Q: The target is a cyanobacterial iron-sulfur cluster assembly accessory protein: MITLTESAIQELKRLRSKYEKEGSQPILRLGVKPSGCSGLSYTMNFEPQANPDDHTFDFGEIRVAVDPLSMTFIQGLTVDFSEDLLGGGFRFKNPNAVASCGCGTSFATAETAAAVGH

The starting binder is an antibody Fv: VH: EVQLVQSGAEVKKPGASVKVSCKASGYTFTTNGIHWVRQAPGQGLEWIGYIYPGDGKTTYRRKFQGRVTMTADTSTSTVYMELSSLRSEDTAVYYCARLGRSPFALEYWGQGTLVTVSS VL: DVQVTQSPSSLSASVGDRVTITCRSSQSTDDEDVLVLLSWYLHKPGKAPQLLIYEASKRASGVPDRFSGSGSGTDFTLTISSLQPEDFATYYCQQQYAYTSTFGQGTKVEIK

How does it sit?

A: Every structure and binding label here comes from computation, not measurement. HC and LC mark the binder's heavy and light chains, each numbered sequentially; unprefixed residues are the target's. CDR-H2 lies against P52 through H55 and reaches P68, M71 and Q75. CDR-H3 and CDR-L1 meet at F73, while CDR-L3 lies by D54 and D67.

Q: LC Y99 in CDR-L3 hydrogen-bonds to R29 and D54 and rests against N51, D53, D54, D67 and P68. Is LC Y99Q tolerated without loss of affinity?

A: No, predicted affinity is lost. No reliable pose emerges, but glutamine probably cannot replace the ring's broad surface.

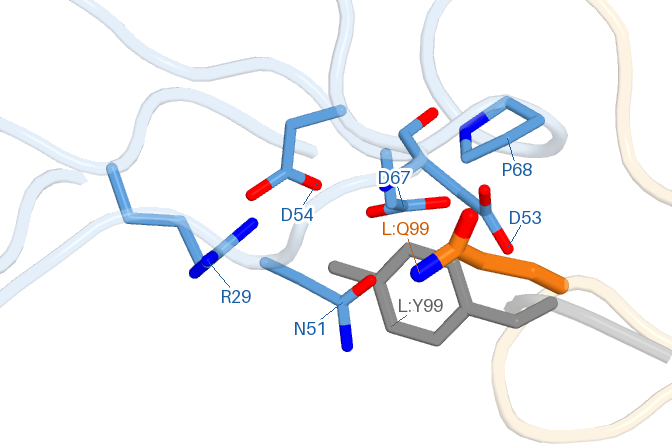
LC Y99Q is overlaid on the earlier pose near R29, D54 and D67, with the old side chain gray, the new orange and target residues blue. These views use one predicted model apiece and draw its polar contacts as dashes; some don't hold up in repeat predictions, and the text doesn't count them.

Q: At that same site, does binding go down after LC Y99N?

A: Yes, it is predicted to go down. The pose is uncertain; asparagine, shorter still, presumably cannot span tyrosine's partners.

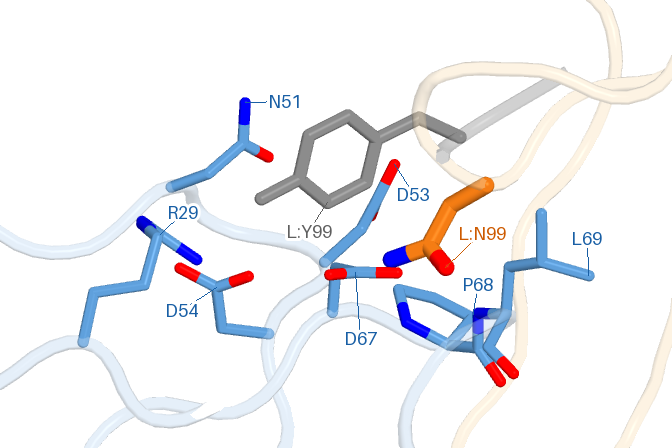
LC Y99N is overlaid on the earlier pose near R29, D54 and D67.

Q: HC T30 in CDR-H1 only grazes Q75. Does binding get worse or better with HC T30R?

A: Worse, the prediction says. With no dependable pose, the cause is unclear.

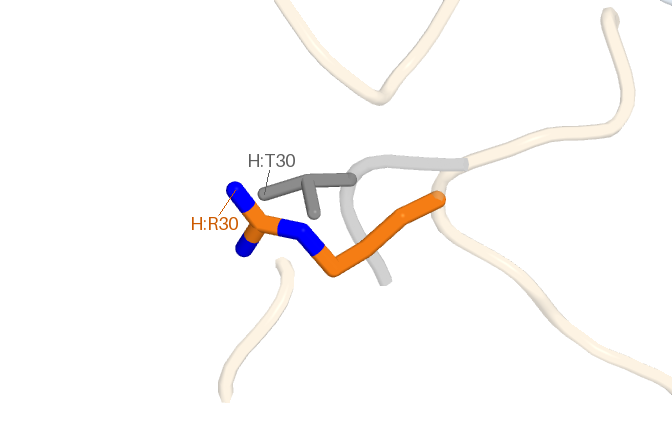
HC T30R has no target residue close enough to draw.

Q: HC S102 in CDR-H3 brushes T109 and E111. Is HC S102H a gain, a loss or neutral?

A: A predicted loss. The binder cannot be placed reliably, so contacts offer no explanation.

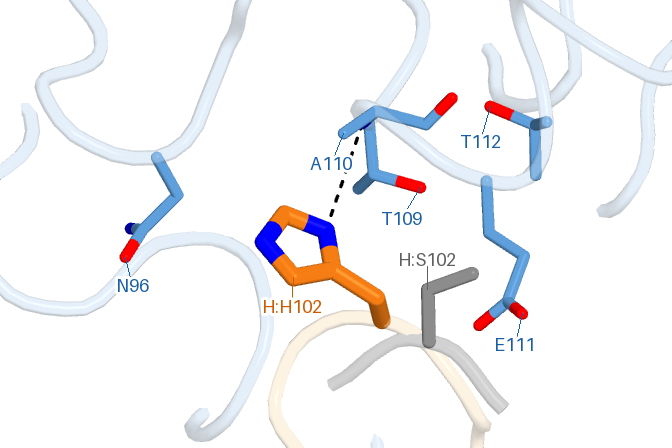
HC S102H is shown with T109, A110 and E111.

Q: HC K57 in CDR-H2 hydrogen-bonds to the backbone of P52 and D54 and lies along D53, D54 and H55. Would HC K57I strengthen binding?

A: No, it is expected to weaken instead. The pose is unresolved, but isoleucine lacks both the hydrogen-bonding tip and the positive charge that probably suit this acidic loop.

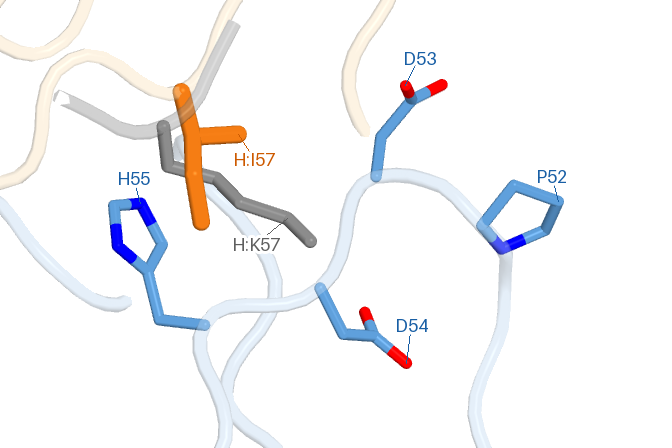
HC K57I is shown with P52 through H55.

Q: HC Y52 in CDR-H2 contacts H55, M71 and Q75, hydrogen-bonding to Q75. Is HC Y52W tolerated without loss of affinity?

A: Yes, and predicted affinity even improves, making this the running best. Tryptophan gives up the hydrogen bond but keeps those neighbours and adds T72. Its larger ring likely covers the target's helix more fully.

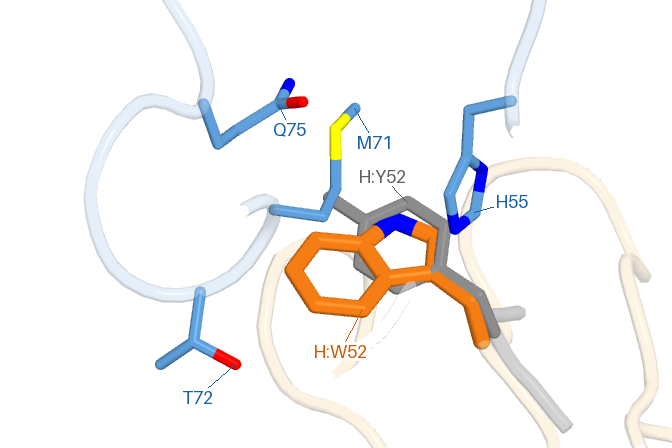
HC Y52W is shown with H55, M71, T72 and Q75.

Q: LC Y97 in CDR-L3 skims L69. Does binding go down after LC Y97S?

A: No, predicted binding goes up greatly, and the mutation joins HC Y52W in the running best. Serine also just skims L69, so the contacts don't explain it. Perhaps shedding a bulky ring lets the loop settle better.

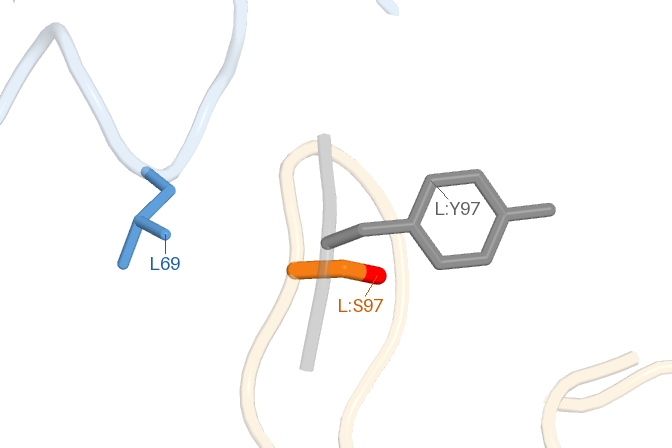
LC Y97S is shown with L69.

Q: HC T31 in CDR-H1 rests on Q75. Is binding worse or better with HC T31N?

A: Most likely neither, by the prediction, so threonine stays. Asparagine keeps the contact and adds a hydrogen bond to Q75, which may merely replace bonds to water.

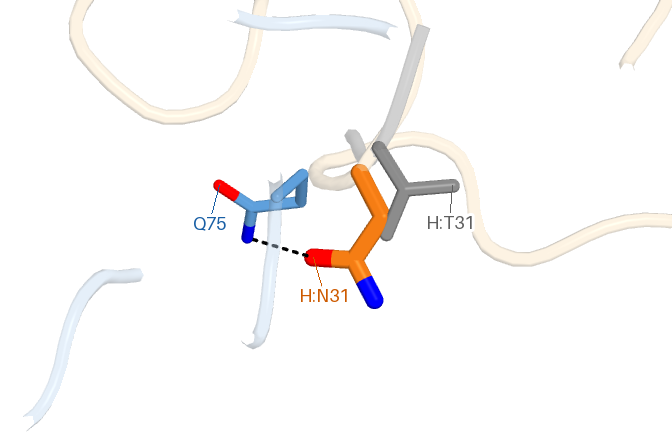
HC T31N is shown with Q75.

Q: LC L37 in CDR-L1 leans on F73. How would you label LC L37K: gain, loss or neutral?

A: A computed loss. Lysine leaves F73 and only brushes P34, although LC Q96 now meets L69. A charged tip probably suits this nonpolar patch poorly.

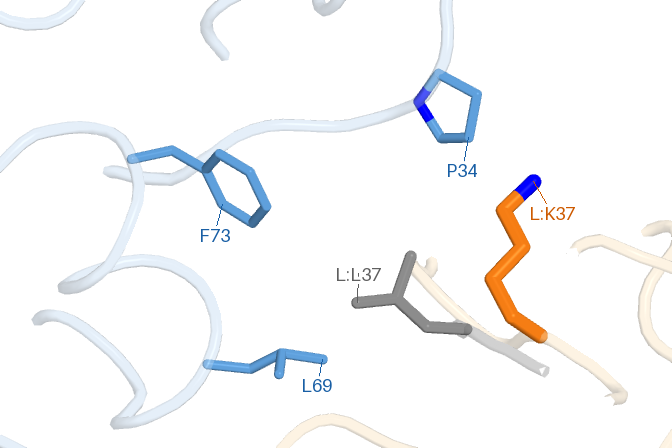
LC L37K is shown with P34, L69 and F73.

Q: HC W52 covers H55, M71, T72 and Q75. If the binder carried HC W52V, would binding get stronger?

A: No, it is predicted to weaken sharply. There is no trustworthy pose, but valine, though hydrophobic, seems too small to bridge those residues.

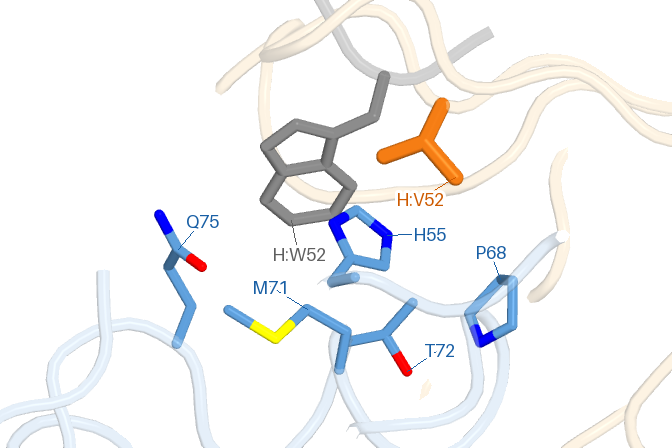
HC W52V is shown with H55, M71, T72 and Q75.

Q: Is HC W52D, replacing that same tryptophan, tolerated without loss of affinity?

A: No, much of the predicted affinity is lost. Aspartate retains only H55. Elsewhere, LC L35 reaches V32, LC Q96 meets L69 and LC Y99 hydrogen-bonds to N51, but these apparently cannot make up for uncovering the helix.

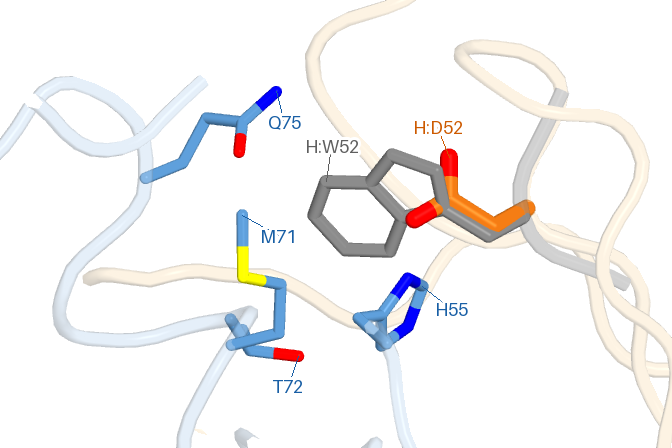
HC W52D is shown with H55, M71, T72 and Q75.

Q: LC A98 in CDR-L3 touches D67 and shares a backbone-to-backbone hydrogen bond with L69. Does binding go down after LC A98M?

A: Yes, modelled binding goes down. Both contacts persist and LC D33 gains a salt bridge with K33, but LC L37 loses F73. The longer side chain may shift the light chain's seating.

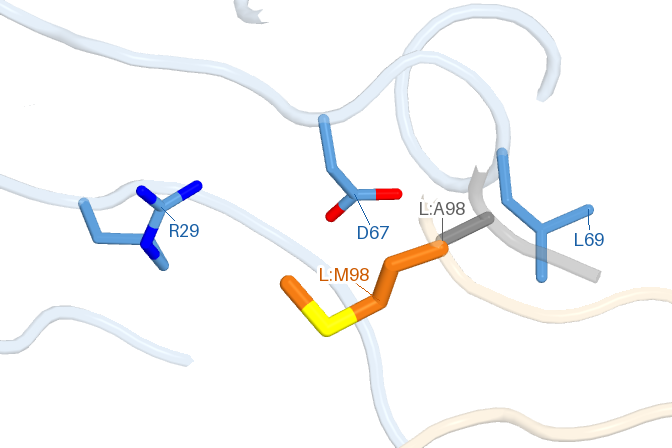
LC A98M is shown with R29, D67 and L69.

Q: HC F104 in CDR-H3 sits against F73. Does binding get worse or better with HC F104P?

A: Better, by the prediction, so this round updates the running best. Proline still meets F73, while HC R101 gains a backbone hydrogen bond to T109, LC D33 a salt bridge with K33, and LC Q96 a contact with L69. Proline's rigidity may hold the loop in a favorable shape.

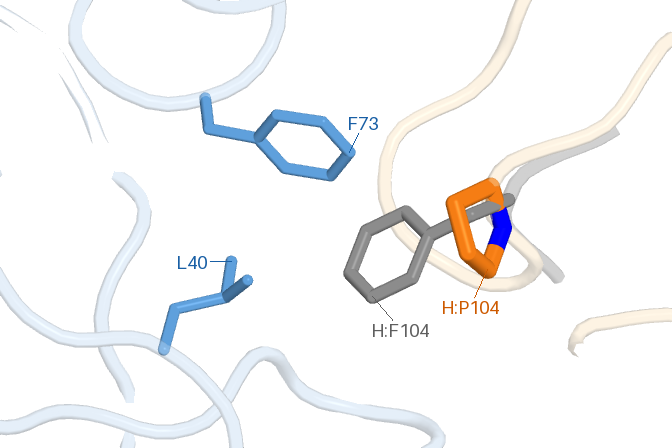
HC F104P is shown with L40 and F73.

Q: LC L37 now only grazes L69 and F73. Is LC L37V a gain, a loss or neutral?

A: A predicted loss. Valine makes no lasting target contact, and HC R101 loses its packing against T72 and N96. Leucine's reach may help support the neighbouring interface.

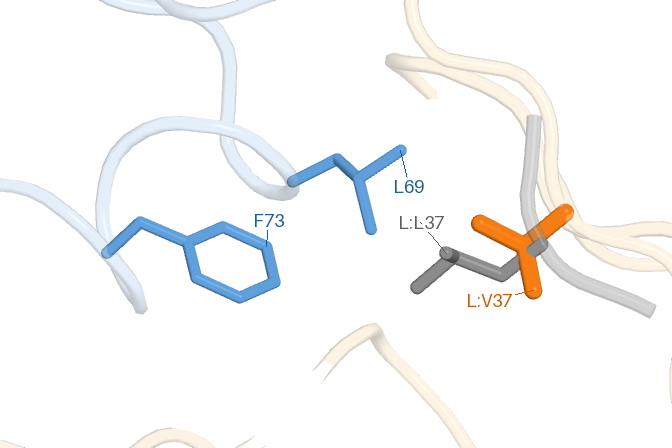
LC L37V is shown with L69 and F73.

Q: HC S102 now lies against A110 and E111, hydrogen-bonding to the latter's backbone. Would HC S102R make binding stronger?

A: No, predicted binding stays about the same, and serine is kept. Arginine contacts T109 and A110, but serine's hydrogen bond goes, as does the backbone bond from HC R101 to T109. The changes may roughly cancel.

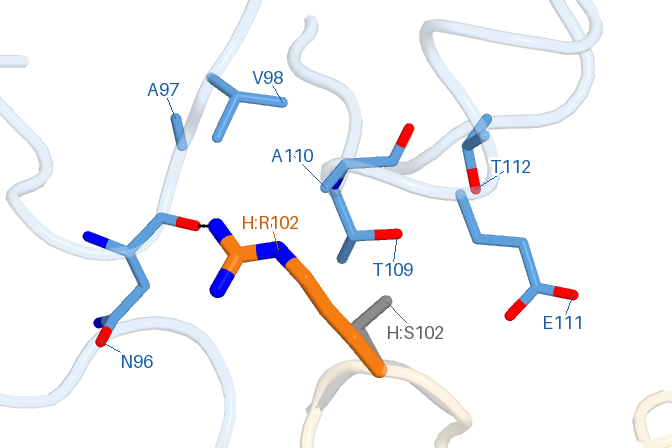
HC S102R is shown with T109, A110 and E111.

Q: LC L35 in CDR-L1 nestles among P34, L40, L69 and F73. Is LC L35E tolerated without loss of affinity?

A: No, computed affinity falls. Glutamate keeps only P34, and both the HC R101 bond to T109 and the LC D33 salt bridge disappear. Burying a charge in this hydrophobic cluster is probably costly.

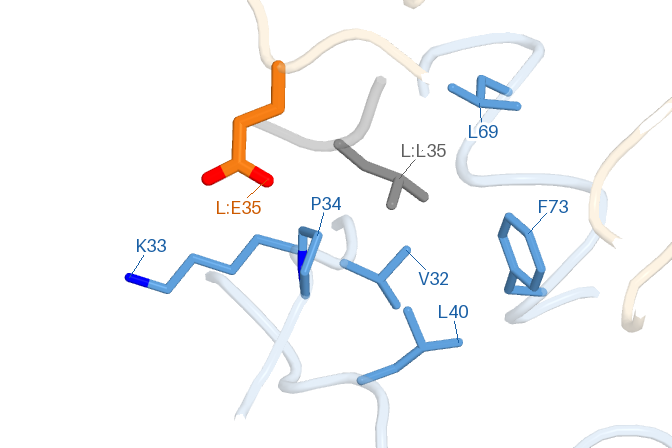
LC L35E is shown with P34, L40, L69 and F73.

Q: HC T31 still rests on Q75. On the present running best, does binding go down after HC T31N?

A: No, it is predicted to stay about level, and threonine remains. Asparagine again touches Q75 and adds a hydrogen bond, apparently with little net benefit.

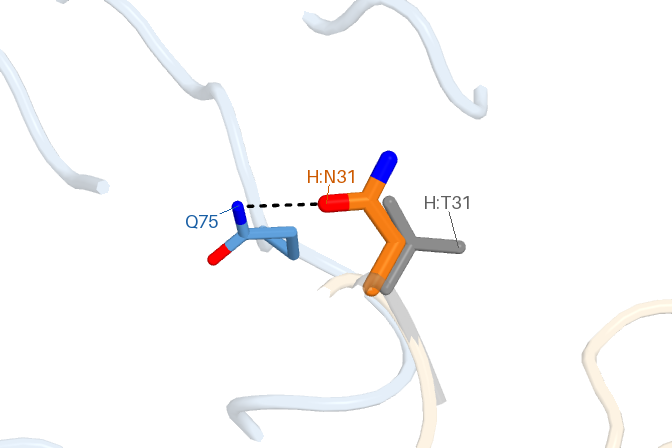
HC T31N is shown beside Q75.

Q: Which design ranks best overall?

A: The one carrying HC Y52W/F104P and LC Y97S, predicted to bind far better than the start, with a confidently modelled interface: VH: EVQLVQSGAEVKKPGASVKVSCKASGYTFTTNGIHWVRQAPGQGLEWIGYIWPGDGKTTYRRKFQGRVTMTADTSTSTVYMELSSLRSEDTAVYYCARLGRSPPALEYWGQGTLVTVSS VL: DVQVTQSPSSLSASVGDRVTITCRSSQSTDDEDVLVLLSWYLHKPGKAPQLLIYEASKRASGVPDRFSGSGSGTDFTLTISSLQPEDFATYYCQQQSAYTSTFGQGTKVEIK

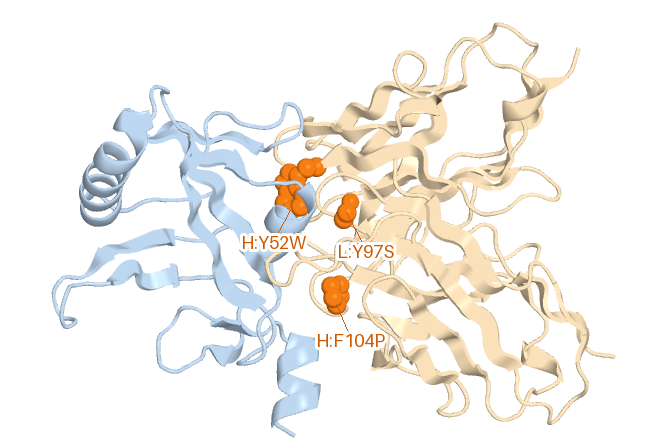
The final complex shows the target pale blue and the binder pale orange, with changed side chains as orange spheres.

Q: What does this target want from a binder?

A: The predictions favor nonpolar cover around the target's P68 to F73 stretch: a large aromatic at HC 52, with tryptophan ahead of tyrosine, and leucines at LC 35 and LC 37. At the acidic loop around D53 and D54, they favor long side chains that both pack and hydrogen-bond, namely HC K57 and LC Y99.

Compact residues are preferred at LC S97, LC A98 and HC P104, the proline accompanying a wider grip by HC R101 across T72, F73, N96 and T109. HC T31N and HC S102R offer no predicted advantage.

The predictions argue against shrinking HC 52, LC 37 or LC 99, putting glutamate at LC 35 or lysine at LC 37, making HC 57 nonpolar, or enlarging LC 98. They also disfavor HC T30R and HC S102H, for reasons the contacts leave open.